Client: The target is an HPt domain-containing protein from Sulfitobacter: MIDWEQVATLQTAVGRDDFSTIMCVFFKEVEEANAQLTMDVTTDQFRDILHFVKGSALSVGFVELSEQCAQAEGNFAGSQQITSFWKEILTSYEKSKEHFLSNTETCSAPIEQIEPRFRHS

The starting minibinder is: SMAELREKFLAKVARVRELFASEDPQAIQDFIDEIIQLIAELEEEVKKEGDDDELKLMIGTMYLVAKFLEIKKNEVIARQQ

Computed backbone of the complex, before any changes:
Amino acid sequence: MIDWEQVATLQTAVGRDDFSTIMCVFFKEVEEANAQLTMDVTTDQFRDILHFVKGSALSVGFVELSEQCAQAEGNFAGSQQITSFWKEILTSYEKSKEHFLSNTETCSAPIEQIEPRFRHS
Amino acid sequence: SMAELREKFLAKVARVRELFASEDPQAIQDFIDEIIQLIAELEEEVKKEGDDDELKLMIGTMYLVAKFLEIKKNEVIARQQ
């Protein structure tokens, strides 16, 4: 579910305090993608979301979530499947987040005002 | 090439802590712009090489770093008011 060696690798690269903040950014970005998907999205927008979550999840050690994003990216055929694929991904995300928070002190301080406008910009 | 992209990625990572501590919003923004450019180069490599875990790790890491730096920049600007 979680690759704790990768977690430690990222912590070393950015520092322990900044790692906690980066994890909160990751959580917020996934949850904002979920909110975006409650609106109508194109297949291209869904591919962008999967690509982002796959790479970000891998970088923070959420290897199961990354694998599920990779599977959805390879297997979805059209916009009618977006909701069902994303539901499975979100279930994996929530389980991995709960497990991560149970084993770490991450996100004890709130991060105000993470704006969703920063997709590729 | 992957080797060139990996070197660019490692160079950005090496500077991350310096920029997280910066009180200069323009320096932070300049680094964000460099990160955005590297993400674009990595995305082009994904199109050519297909799904590669190392490329995806580099893209995800750079994206998260850029988002955090935007927050830091805005905090610095707010304190200067």

Consultant: Every structure and binding outcome here comes from prediction, not measurement.

Client: I'm thinking about Leu64 to Tyr in the binder's third helix, where the leucine rests against target Ile22, Phe26 and Ser56. Worth it?

Consultant: Probably not; binding is predicted to fall. The design has no reliable pose, but tyrosine may be too bulky and polar for this largely greasy patch.

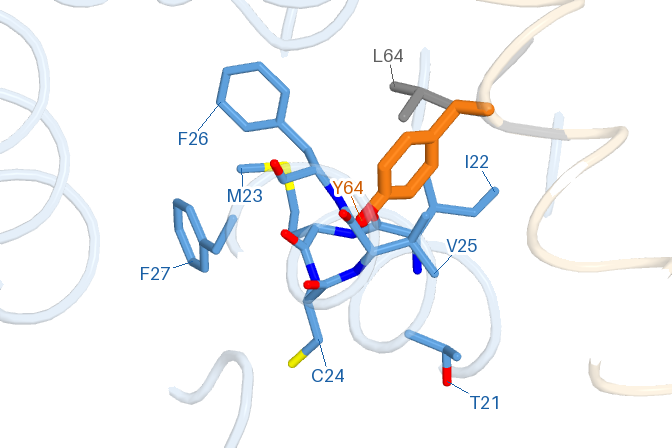
Leu64 to Tyr, overlaid on the earlier pose, with the old side chain gray, the new one orange and target residues, including Ile22 and Phe26, blue. Only one of the repeated predictions is pictured each time, with dashes for its possible hydrogen bonds; the description keeps to bonds found in a majority of the models.

Client: Binder Leu57, on the same helix, touches target Ser59. Characterise the outcome of Leu57 to Asp.

Consultant: Impaired binding is predicted. The pose is uncertain, though burying a charge in place of leucine is plausibly costly.

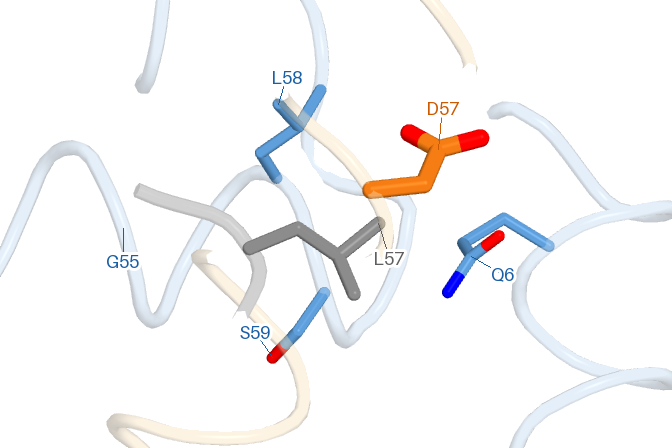
Leu57 to Asp, with target Leu58 and Ser59.

Client: Does Tyr63 to Glu hurt binding? That third-helix ring lies against target Phe52.

Consultant: No, predicted binding is essentially unchanged. No dependable pose emerges to explain why, and the starting design remains the baseline.

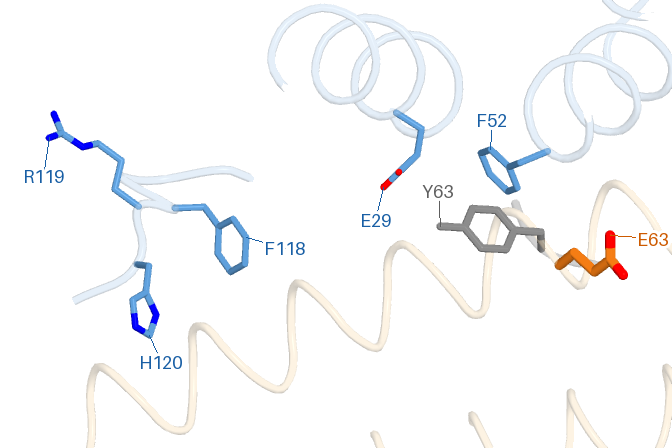
Tyr63 to Glu, with target Glu29 and Phe52.

Client: Val13, in the binder's first helix, grazes target Ala13. Pick the word for Val13 to Met: stronger or weaker?

Consultant: Stronger, in the prediction, so this becomes the baseline. Methionine still only grazes that alanine, but binder Leu57 gains contact with target Leu58, so the benefit may be indirect.

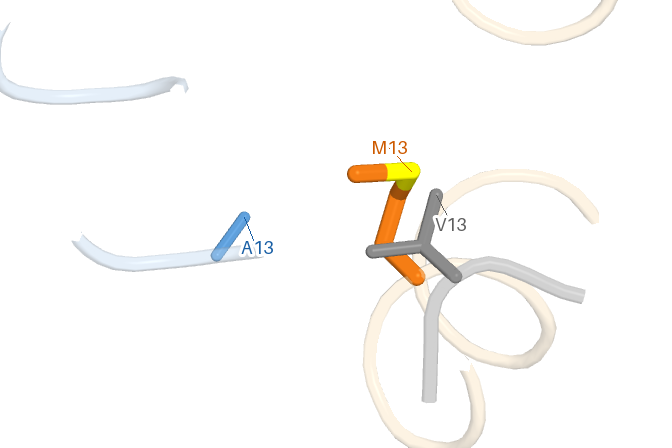
Val13 to Met, with target Ala13.

Client: Would Arg17 to Leu with Phe20 to Met disrupt binding? Both first-helix residues touch target Val14, and Phe20 also meets target Asp18 and Ile22.

Consultant: Yes, binding is predicted to suffer. Leu17 keeps the Val14 contact, while Met20 retains only Asp18. Lost nonpolar packing could matter, as could removing arginine; this design cannot separate the edits.

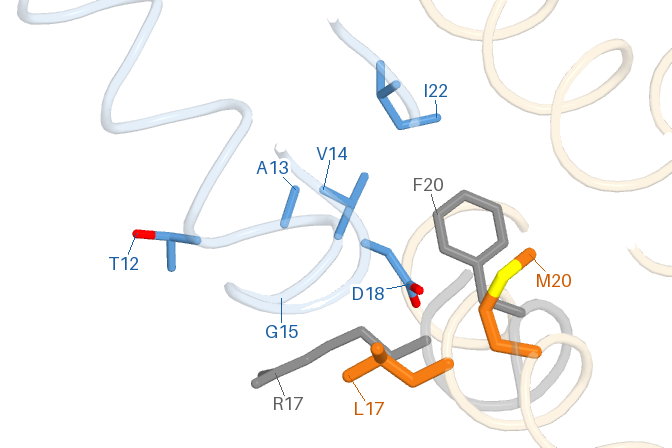
Arg17 to Leu and Phe20 to Met, with target Val14, Asp18 and Ile22.

Client: Binder Lys56, in the third helix, sits against target Lys54. Weaker or stronger with Lys56 to Leu?

Consultant: Much stronger, by prediction. Leucine lies against target Lys54 and Leu58, while binder Glu43 gains contact with target His51, and binder Leu64 with target Val25. The edit probably relieves repulsion between positive charges and supplies a nonpolar partner for the target lysine's hydrocarbon stem. It joins Met13 in the baseline.

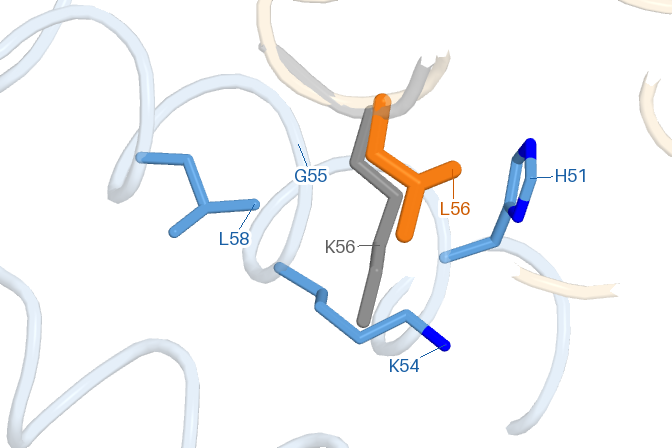
Lys56 to Leu, with the old binder overlaid on the new pose beside target Lys54 and Leu58.

Client: I'm considering Phe68 to Leu, where the binder's third helix meets target Asp18, Thr21 and Ile22. Worth it?

Consultant: Not for binding; no change is expected. Leucine reaches the same residues, suggesting the ring is dispensable, while contacts elsewhere come and go. The baseline keeps Phe68.

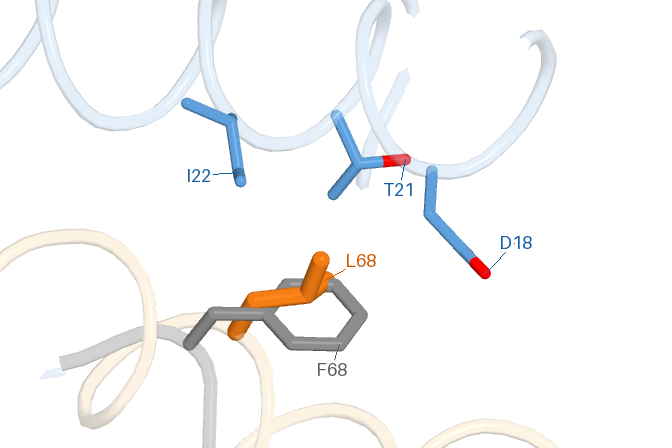
Phe68 to Leu, with target Asp18, Thr21 and Ile22.

Client: Characterise Phe20 to Trp with Ile71 to Val. In the baseline, Phe20 touches target Val14 and Asp18, and third-helix Ile71 brushes target Val25.

Consultant: Severely impaired binding is predicted. Tryptophan hydrogen-bonds to Asp18 and reaches target Ile22 but leaves Val14, while Val71 has no lasting contact. Extra bulk at 20 or shorter reach at 71 could be responsible.

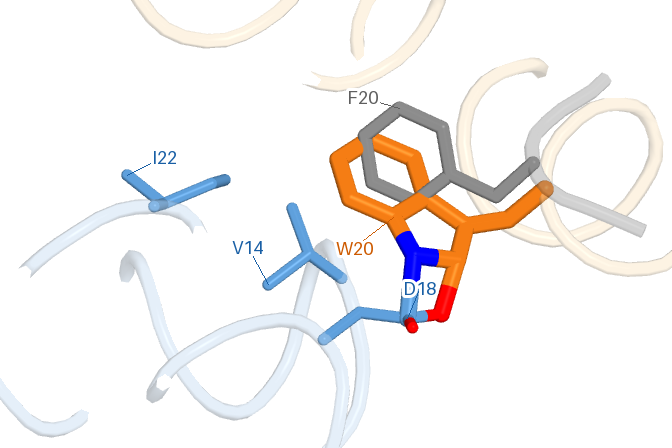
Phe20 to Trp, with target Val14, Asp18 and Ile22.

Client: Does Leu64 to Asn hurt? The binder's leucine now nestles among target Ile22, Val25, Phe26 and Ser56.

Consultant: Yes, it hurts predicted binding badly. There is no trustworthy pose, but an amide would probably give up water here without finding enough hydrogen-bond partners.

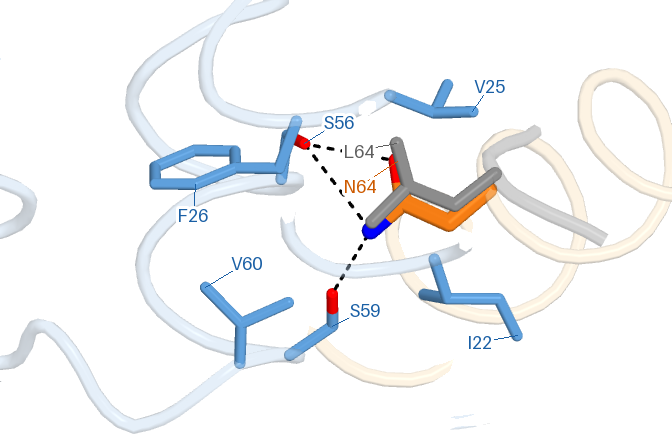
Leu64 to Asn, with target Ile22, Val25, Phe26 and Ser56.

Client: Gly60, in the binder's third helix, lightly touches target Gly55, Ser56 and Ser59. Which word fits Gly60 to Thr: stronger or weaker?

Consultant: Weaker, by a large predicted margin. Threonine hydrogen-bonds to Ser59 and the Gly55 backbone, and its neighbours gain contacts. However, binder Glu43 loses target His51, and binder Leu64 loses target Val25. A side chain here may wedge closely fitting helices out of position.

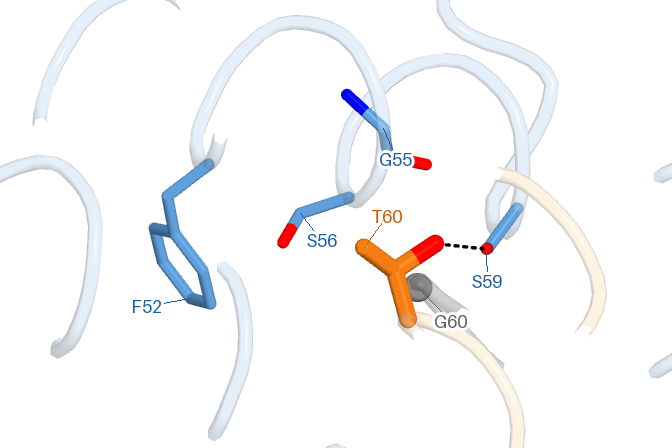
Gly60 to Thr, with target Gly55, Ser56 and Ser59.

Client: Binder Leu56 leans on target Lys54 and Leu58. Weaker or stronger with Leu56 to Val?

Consultant: Weaker, as modelled. Valine keeps both partners, but packing is lost between binder Asp53 and target Leu58, binder Tyr63 and target Glu29, and binder Leu64 and target Val25. Shorter and less suited to helices, valine may seat this helix less well.

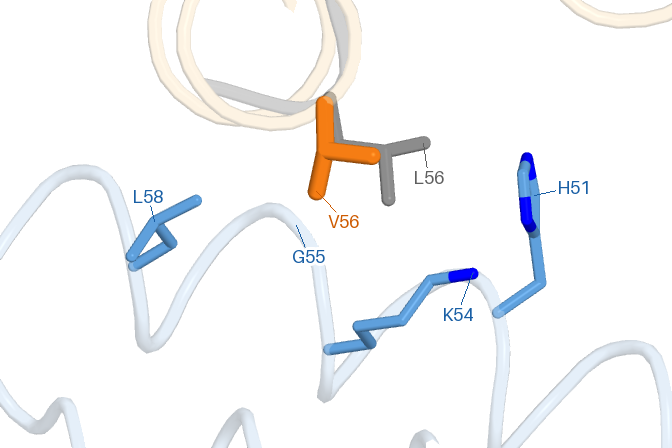
Leu56 to Val, with target Lys54 and Leu58.

Client: Would Thr61 to Ile disrupt binding? This third-helix threonine just skims target Leu10 and Ser59.

Consultant: Yes, heavy disruption is predicted. Isoleucine presses more fully against both, yet binder Val16 and Phe20 lose target Val14, and binder Leu57 loses target Leu58. The added bulk may displace neighbouring contacts, and a new hydrogen bond from binder Arg17 apparently cannot compensate.

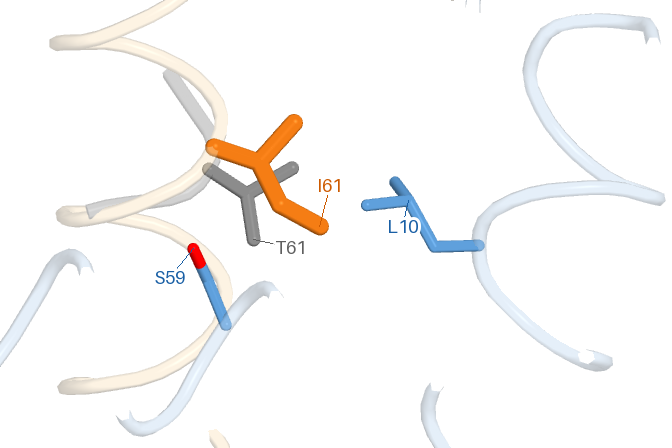
Thr61 to Ile, with target Leu10 and Ser59.

Client: Is Leu64 to Thr worth it, replacing the leucine beside target Ile22, Val25, Phe26 and Ser56?

Consultant: Probably not; binding is predicted to fall sharply. The pose is unresolved, but threonine is likely too short and polar to cover that patch.

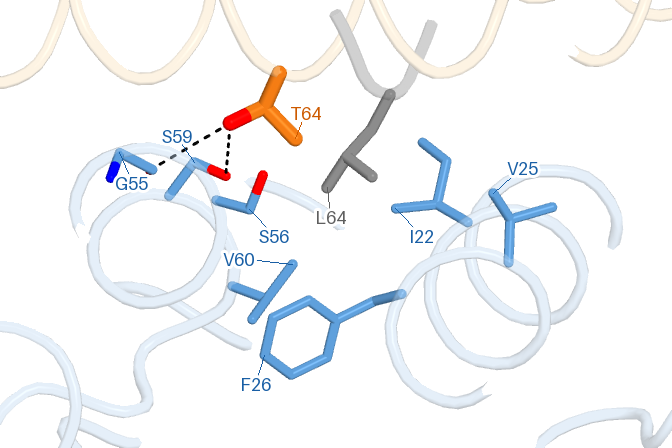
Leu64 to Thr, with target Ile22, Val25, Phe26 and Ser56.

Client: Characterise Leu64 to His with Lys67 to Glu. The leucine occupies that same patch, and binder Lys67, a turn along, touches target Val25.

Consultant: Impaired binding is expected. Histidine keeps Ile22, Phe26 and Ser56 but loses Val25. Glutamate still touches Val25 but sits near target Glu29, which loses its hydrogen bond to binder Tyr63. Poorer packing and charge repulsion may both contribute.

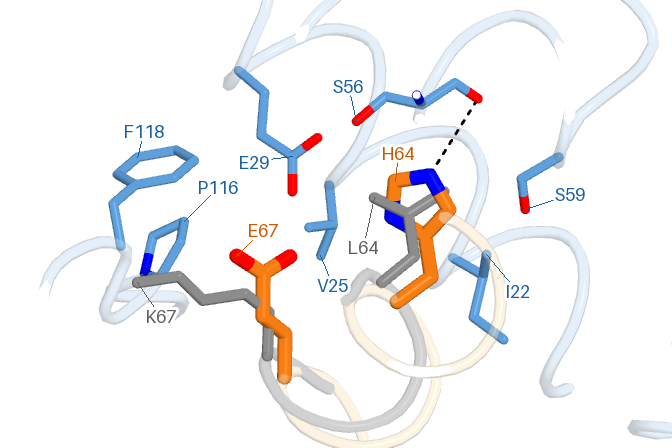
Leu64 to His and Lys67 to Glu, with target Ile22, Val25 and Glu29.

Client: Does Tyr63 to Phe hurt? The binder's tyrosine lies against target Phe52 and Glu29, hydrogen-bonding to the latter.

Consultant: No, computed binding is about the same. Phenylalanine keeps the packing without the hydrogen bond, suggesting the hydroxyl adds little. Tyr63 stays in the baseline.

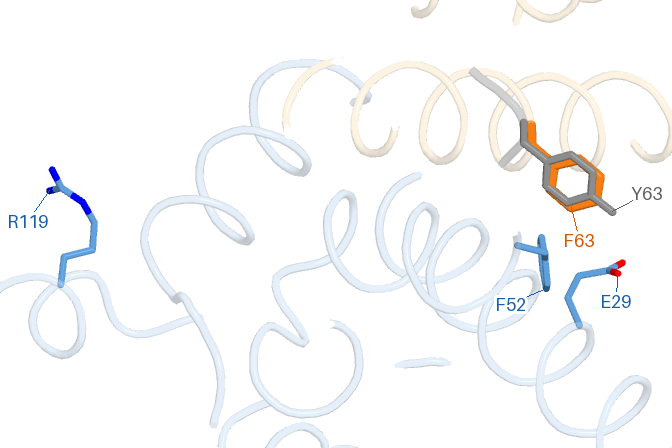
Tyr63 to Phe, with target Glu29 and Phe52.

Client: Binder Phe20 touches target Val14 and Asp18, and binder Phe68 touches target Asp18, Thr21 and Ile22. Pick the word for Phe20 to Ala with Phe68 to Leu: stronger or weaker?

Consultant: Stronger, by prediction, and both edits are kept. Ala20 only brushes Asp18, while Leu68 keeps the old ring's partners. Binder Lys72 gains a salt bridge to Asp18, and binder Arg17 a hydrogen bond to the backbone of target Ala13. Since Phe68 to Leu alone looks neutral, alanine probably helps, alone or with the leucine, perhaps by making room for these polar contacts.

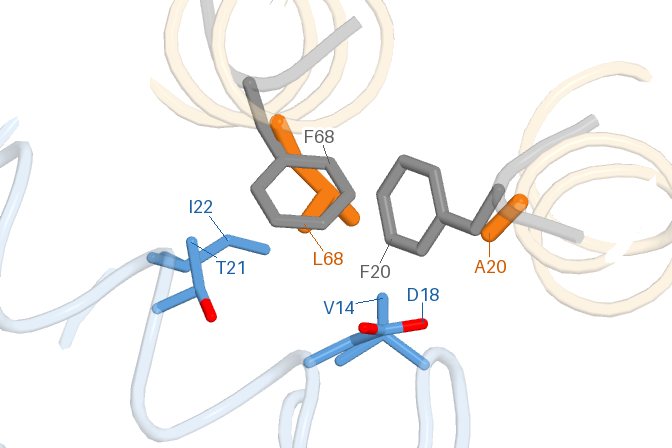
Phe20 to Ala and Phe68 to Leu, with target Val14, Asp18, Thr21 and Ile22.

Client: Which design is best overall?

Consultant: The one combining Val13 to Met, Phe20 to Ala, Lys56 to Leu and Phe68 to Leu. It has a confidently modelled interface and is predicted to bind far better than the start.

Its sequence is: SMAELREKFLAKMARVRELAASEDPQAIQDFIDEIIQLIAELEEEVKKEGDDDELLLMIGTMYLVAKLLEIKKNEVIARQQ

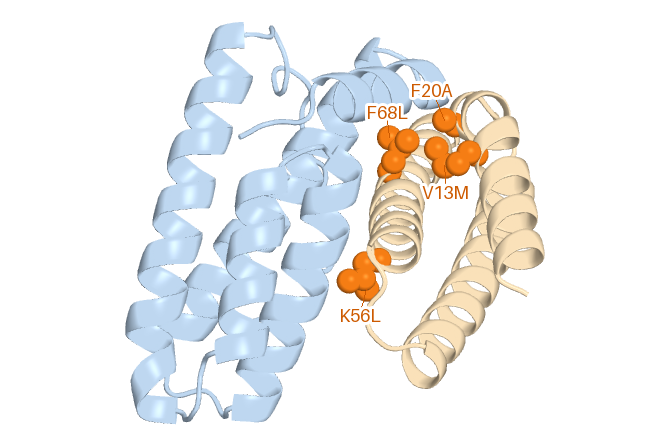
The whole final complex, with the target pale blue, the binder pale orange and side chains that differ from the start as orange spheres.

Client: What does this target want from a binder?

Consultant: The predictions favor a closely fitting, largely nonpolar face on the binder's third helix. Leu64 covers target Ile22, Val25 and Phe26, Leu56 lies against target Lys54, and Leu57 meets target Leu58 and Ser59. Gly60 and Thr61 fare better than the larger replacements tried. Position 63 is more tolerant, and 68 accepts leucine or phenylalanine.

Around that core, the favored design has methionine at 13 and a small residue at 20. Its Arg17 hydrogen-bonds to the target backbone, while its Asp51 and Lys72 form salt bridges with target Lys54 and Asp18, respectively. The predictions argue against positive charge at binder position 56, aspartate at 57, polar or oversized side chains at 64, and added bulk at 60 or 61, even when it makes new contacts.